Nanobody replacements at the surface of a YtkA-like domain

The nanobody in this study covers a patch of β-strands and adjoining loops on a YtkA-like domain-containing protein from Rhodobacterales. The patch mixes nonpolar side chains with asparagines, a histidine and several acidic groups. All structures and binding changes described here are computed predictions, not observations.

Target sequence: MLSDGRIDVQVYATGNRDVRMDIQFMPDADAIESVDMRPDVNFAMVEMHMDGLTPPLELVEAGVWRVNLKLPMAGLWIVNVGFGEEFAEVQFDAP

Starting nanobody: QVQLVESGGGLVRPGGSLRLSCAASGSLFRRSYIGWYRQAPGKQRELVARIFPFGLTYYADSVKGRFTISRDNAKNAVYLQMNSLKPEDTAVYYCNAYLMTRDGEDYWGQGTQVTVSS

Modelled complex:
């Protein structure tokens, strides 16, 4: 569940450790410069120690970003997506 | 630029309890997952418990039901309540913070000794 309606994160774990994630950000009307703001994205495993993963980001259109990556391991993951001081956190399983 | 300070370690008899604290400076805390790790002499450092920014927790099998991790965002602190302590829990306990941003910043405390002995 997303805790902030201004950040919408959809994670699709499509098998074989492949992940697609879509990120939508709707900044306040007086913050038009933030349409160029790049999200901070970090993937971490929940049940074991590893350094976080910061994937390449694709800008689809203003305020809409996409990630495609293959995770190094299957299991329970969490991704943190931030825009400045606001962030969202999504738990997902990667088969 | 960010510091983690552990406290609460000490000597305790088997079956006793200790509460470890990890205090963080700066704005690191709110967006970090915080973990407690331990390292006994001659062994590799191991993850004991972890808590994520919105409160999801993880515990190693060896401590489940005995240890509880919690966080207080207002005080920038994480706690490890350690109950039913065993000699096997003897180790240096380290607080770790991982800032879940694009650059991924990893911070460690100095460690606090926990000794469980009769």

At the outset, all three binding loops of the nanobody (CDR1 to CDR3) reach the target. In CDR1, Arg31 pairs with target Asp40. CDR2 lies across target Val46, Ile78, Phe87 and Glu89, while CDR3 covers target Asn42. From the binder's framework, Tyr37 meets target His49. Each mutant is made from, and compared with, the best design so far, called the reference. Replacements always refer to the binder.

1. With F54M and R102P, the binder is predicted to bind about as before. In CDR2, methionine keeps the phenylalanine's packing against target Phe87 and Glu89, adding Ala88 and a backbone hydrogen bond to Glu89. In CDR3, proline removes a positive charge near target Arg38 and rests on Asp40. These apparent gains bring no net advantage, and the reference stands.

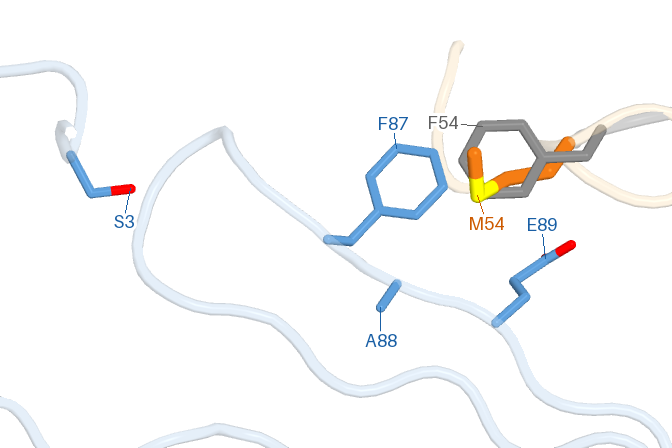
F54M beside target Phe87, Ala88 and Glu89, with the old side chain gray, the new one orange and target residues blue. Here and below, any dashes link polar atoms that lie close in one sampled model; the text follows the consensus of the predictions, so the two can differ.

2. The predicted effect of Y98D and G104I on binding is strongly detrimental. In CDR3, Tyr98 packs against target Asn42 and Gly52 and hydrogen-bonds to both, whereas Gly104 only grazes Asn42. The mutant cannot be placed reliably on the target. Aspartate probably lacks the ring's reach and surface, although bulk at position 104 may also interfere.

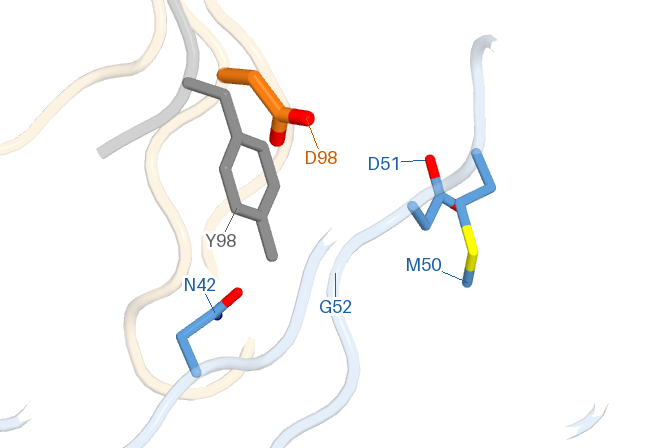
Y98D, overlaid on the reference pose, with target Asn42, Asp51 and Gly52.

3. As a variant of the reference, P53S with L99A is a stronger predicted binder. In CDR2, Ser53 retains the proline's contact with target Phe87 but gives up Glu89. In CDR3, Leu99 has no stable contact, while its replacement brushes target Asn42 and the neighboring binder Met100 gains target Ala44. The loops may settle more comfortably, though neither replacement can be credited alone. Both are carried forward.

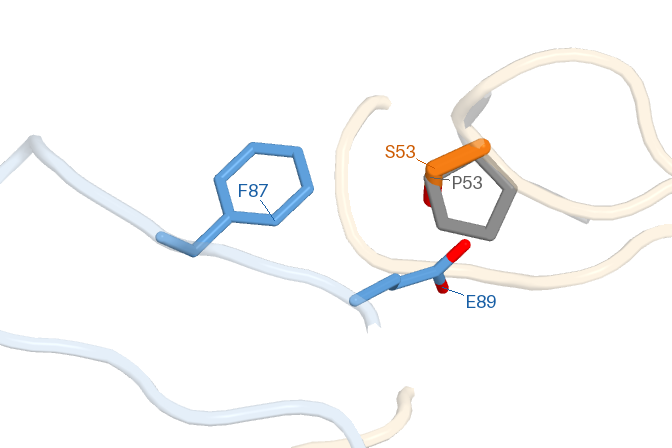
P53S beside target Phe87 and Glu89.

4. Carrying R31I, R50K and Y58N, the binder is expected to bind far less readily. Binder Arg31 forms a salt bridge with target Asp40, hydrogen-bonds to Asn80 and lies against Phe87. In CDR2, Arg50 bonds to the target backbone at Met45, Val46 and Met48, and Tyr58 rests on target Glu47. No dependable pose emerges, plausibly because isoleucine has no polar group and lysine cannot reproduce arginine's spread of hydrogen bonds.

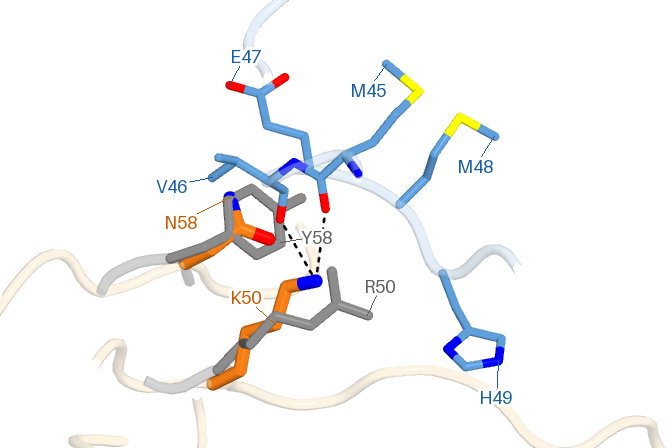
R50K and Y58N along the target segment from Met45 to His49.

5. The computed effect of F54T and T101N is detrimental. Threonine gains a hydrogen bond to target Glu89, as does binder Ser53, but loses the ring's packing against target Phe87 and Ala88. In CDR3, Asn101 preserves the backbone bond to target Asn42. Lost packing may contribute, but the contacts do not settle which replacement is responsible.

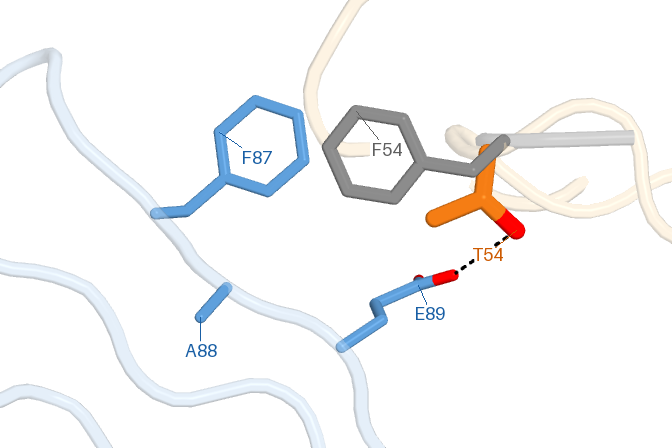
F54T with target Phe87, Ala88 and Glu89.

6. The mutant combining R31L, Y58H and T101N is a much weaker predicted binder than the reference. Its placement is uncertain, so the fate of the contacts from binder position 58 to target Glu47, and from 101 to target Asn42, is unknown. Leucine cannot form the salt bridge to target Asp40, which makes the loss of binder Arg31 a likely contributor.

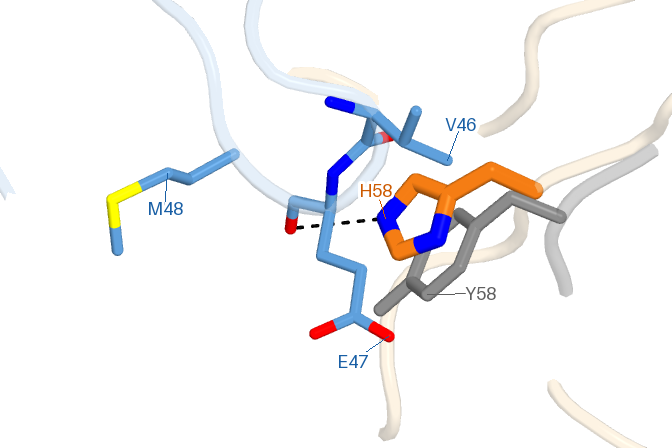
Y58H near target Val46, Glu47 and Met48.

7. With R30P, R50P and F54L, the binder is modelled as binding far less readily. In CDR1, Arg30 bonds to the backbone of target Glu85 and, like binder Phe54, packs against target Phe87. Proline can donate neither that bond nor those of binder Arg50, and it may also distort the chain. The mutant has no trustworthy pose in which to check these explanations.

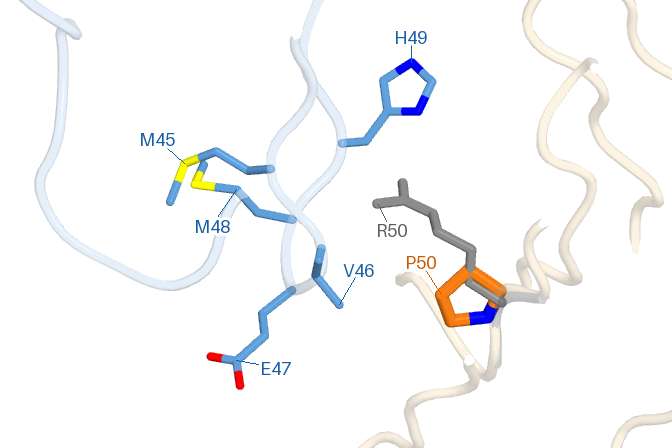
R50P, overlaid on the reference pose, with target Met45 through His49.

8. The predicted effect of S53L and G104H is severely unfavorable. Both put large side chains in place of small ones, at binder Ser53 against target Phe87 and at binder Gly104 near target Asn42. Crowding is a reasonable inference, as is loss of glycine's backbone freedom, but the mutant's contacts cannot be assigned with confidence.

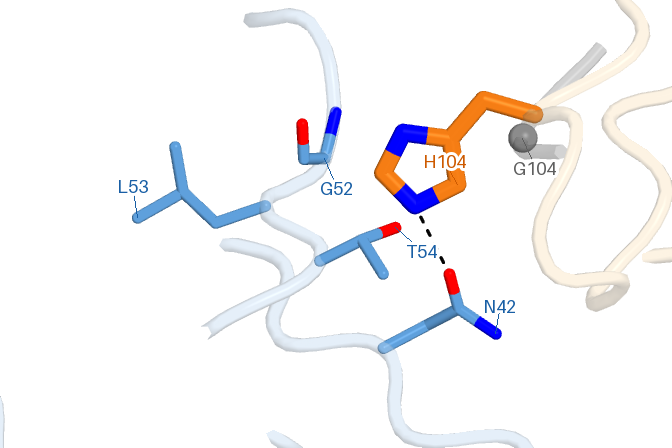
G104H near target Asn42, Gly52, Leu53 and Thr54.

9. As a variant of the reference, R50Q with Y98V is expected to be a far weaker binder. Glutamine has less reach than arginine toward the target backbone from Met45 to Met48. Valine offers neither a ring nor a hydroxyl to target Asn42 and Gly52. Weakening both attachments at once could explain why no convincing complex is found.

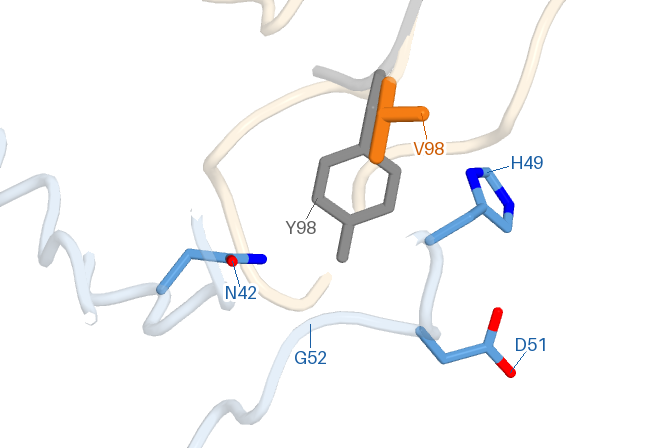
Y98V, overlaid on the reference pose, with target Asn42, His49, Asp51 and Gly52.

10. Given N96E and G104S, the binder is predicted to bind much as before. Both CDR3 replacements turn a glancing contact into a hydrogen bond, Glu96 to target His49 and Ser104 to target Asn42. Polar groups give up bonds to water when they pair, which may cancel the gain. Neither replacement is kept.

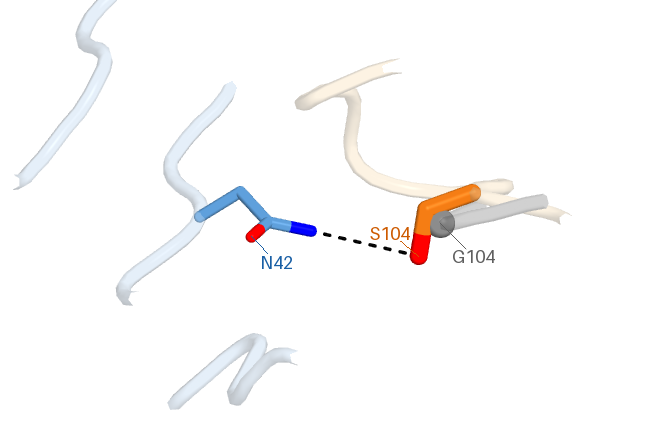
G104S beside target Asn42.

11. The modelled effect of R31S and S53G is strongly detrimental. Serine is too short to span the arginine's contacts with target Asp40, Asn80 and Phe87, and it carries no charge. Glycine removes another side chain beside Phe87 and may loosen CDR2. The pose is unresolved, as in the earlier mutants lacking binder Arg31.

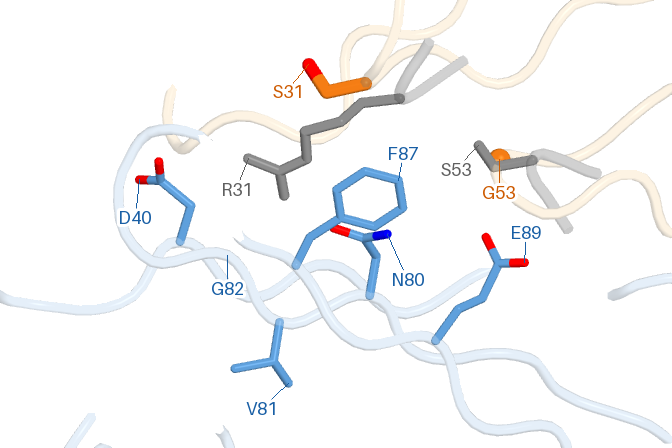
R31S and S53G with target Asp40, Asn80, Phe87 and Glu89.

12. Relative to the reference, Y98R with M100E is a far weaker predicted binder. Binder Met100 packs against target Asn42, Ala44 and Asn80, next to the surface covered by binder Tyr98. Charged side chains are costly to withdraw from water and probably suit this uncharged patch poorly. No reliable arrangement is obtained for them.

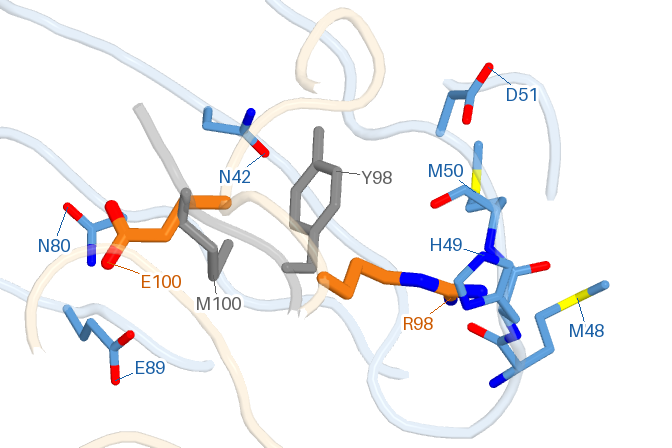
Y98R and M100E, overlaid on the reference pose, with target Asn42, Asp51 and Asn80.

13. With L56V and E105A, the binder is predicted to bind more readily. In CDR2, valine keeps the leucine's contact with target Gln91 and exchanges Val46 for Ile78, while binder Phe54 gains a backbone hydrogen bond to target Glu89. Position 105 in CDR3 has no persistent contact in either form. The shorter valine may seat CDR2 better, and removing a negative charge may suit the acidic target. This mutant becomes the reference.

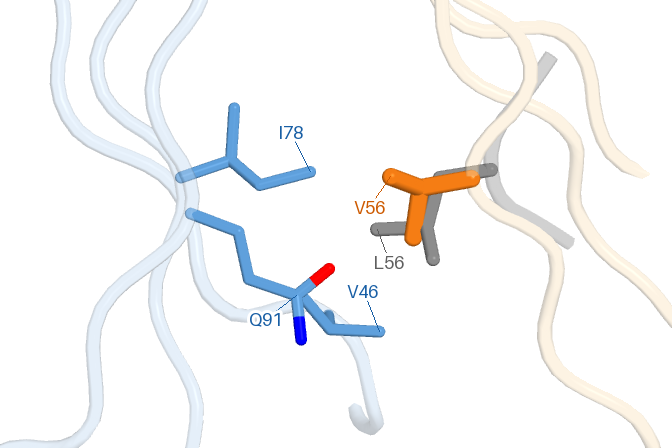
L56V among target Val46, Ile78 and Gln91.

14. The computed effect of Y33M and T101Q is unfavorable. In CDR1, Tyr33 lightly touches target Ala44, His49 and Met50, and in CDR3 the Thr101 backbone bonds to target Asn42. Neither new residue holds a stable contact. Binder Tyr98 also loses its packing on target Asn42, and binder Met100 on target Ile78, suggesting a disturbance that spreads along CDR3.

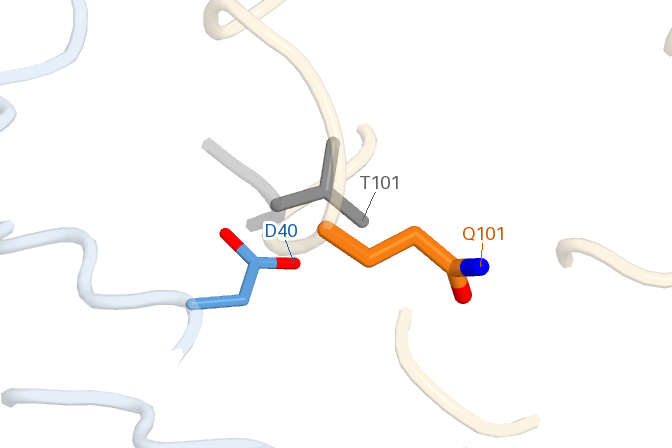
T101Q with target Asp40.

15. As a variant of the reference, the combination of L28G, F54S and D106E is a stronger predicted binder. Ser54 gives up target Phe87 and Ala88 but keeps the packing and backbone bond to Glu89 and adds a side-chain bond to it. In CDR3, Asp106 sits near the like charge of target Asp51, whereas the longer glutamate bonds to target His49. Position 28 in CDR1 makes no lasting contact either way. Thr54 also bonds to target Glu89 in mutant 5, so that bond alone is an incomplete explanation. All three replacements are retained.

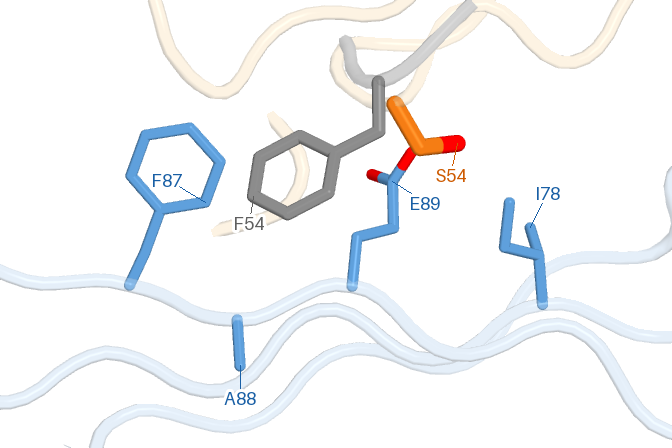
F54S with target Ile78, Phe87, Ala88 and Glu89.

16. Carrying F52L, T57L and Y98F, the binder is expected to bind much less readily. In CDR2, Phe52 covers the nonpolar target residues Val46 and Ile78, while Thr57 just reaches Val46. Leucine lacks that flat ring, and Phe98 lacks the hydroxyl available for bonding to target Asn42 and Gly52. Either loss could matter, but the pose is too uncertain to tell.

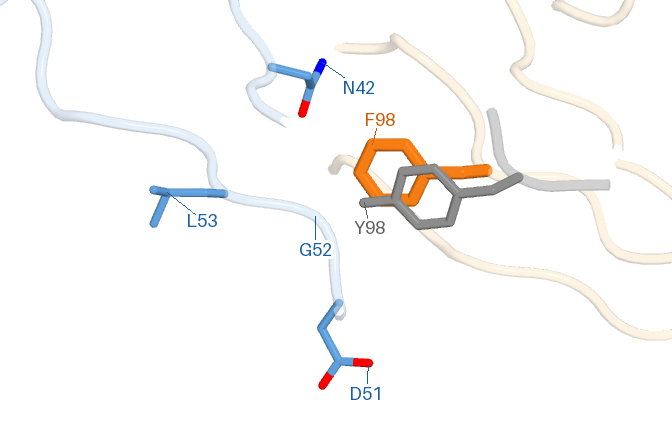
Y98F near target Asn42, Asp51, Gly52 and Leu53.

17. The predicted effect of Y98S and R102I is detrimental. Serine loses the tyrosine's hold on target Asn42 and Gly52. Isoleucine removes the like charge near target Arg38 but also loses a backbone bond to Asp40. Elsewhere, binder Arg31, Val56 and Met100 shed contacts. Since mutant 1 tolerates replacing binder Arg102, the missing tyrosine is the likelier cause.

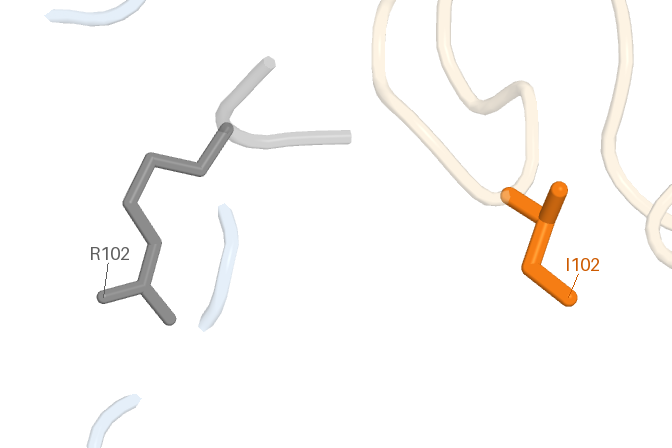
R102I, with the old binder overlaid on the new pose and no target residue near enough to draw.

18. The mutant with R30P, T57L and T101I is a far weaker predicted binder than the reference. The original residues contact target Glu85 and Phe87, Val46, and Asn42, respectively, and none of their replacements engages the target steadily. The binder shifts, and its Arg31 leaves target Asp40 and Asn80 for the backbone of Glu85. A salt bridge can thus be lost without replacing either partner.

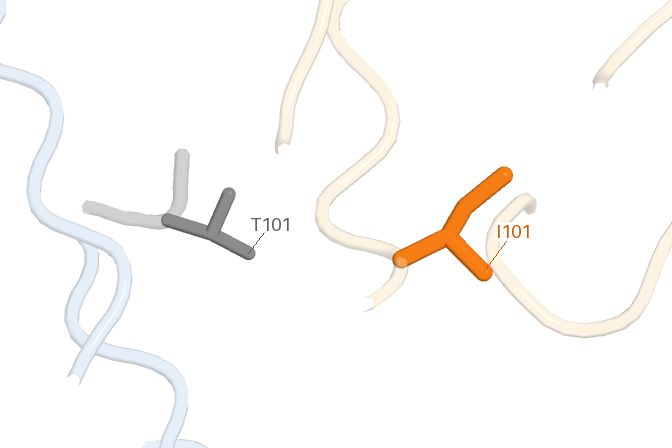
T101I, with the old binder superimposed on the new pose and no target residue within drawing range.

19. With S32F, S53P and S54R, the binder is predicted to bind less readily. Position 32 in CDR1 has no stable contact before or after. Pro53 packs against target Phe87 and Glu89 but, having no amide hydrogen, cannot donate a backbone bond, and the one to Glu89 disappears. Binder Arg54 trades the serine's side-chain bond to target Glu89 for one to the Phe87 backbone. Binder Tyr33 gains contacts, but Val56, Tyr98 and Met100 lose some packing, suggesting a poorer overall fit.

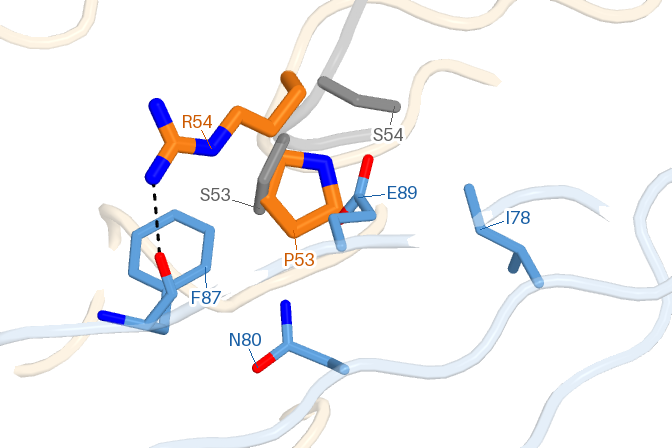
S54R and S53P with target Ile78, Asn80, Phe87 and Glu89.

The best design is mutant 15, which carries L28G, P53S, F54S, L56V, L99A, E105A and D106E. It is predicted to bind far better than the starting nanobody, with moderate confidence in the modelled interface.

Final sequence: QVQLVESGGGLVRPGGSLRLSCAASGSGFRRSYIGWYRQAPGKQRELVARIFSSGVTYYADSVKGRFTISRDNAKNAVYLQMNSLKPEDTAVYYCNAYAMTRDGAEYWGQGTQVTVSS

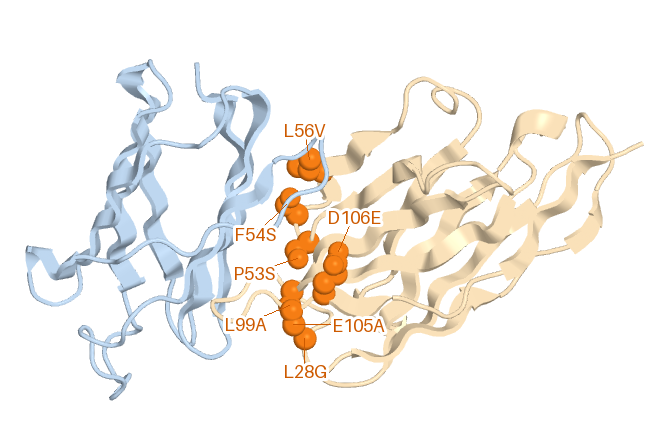
The final complex, with the target pale blue, the binder pale orange and side chains that differ from the start as orange spheres.

Against this target, the predictions favor keeping three binder anchors: Arg31 for target Asp40 and Asn80, Arg50 for the target backbone at Met45 and Met48, and Tyr98, with both ring and hydroxyl, for target Asn42 and Gly52. Every mutant that replaces one fares worse, although replacements always come in groups and individual roles remain inferences. Between the anchors, the binder's nonpolar Phe52, Val56 and Met100 cover target Ala44, Val46 and Ile78. Its Arg30 and Thr101, which bond to target Glu85 and Asn42 respectively, also appear worth keeping.

Around this core, the favored design uses serines at binder positions 53 and 54 to hydrogen-bond to target Glu89, and Glu106 joins binder Tyr37 at target His49. The predictions argue against shortening the anchors, putting charge at binder positions 98 and 100, adding bulk at 53 or 104, and placing proline at 30, 50 or 53. They favor modest adjustments around intact anchors, and an extra hydrogen bond is no guarantee of improvement.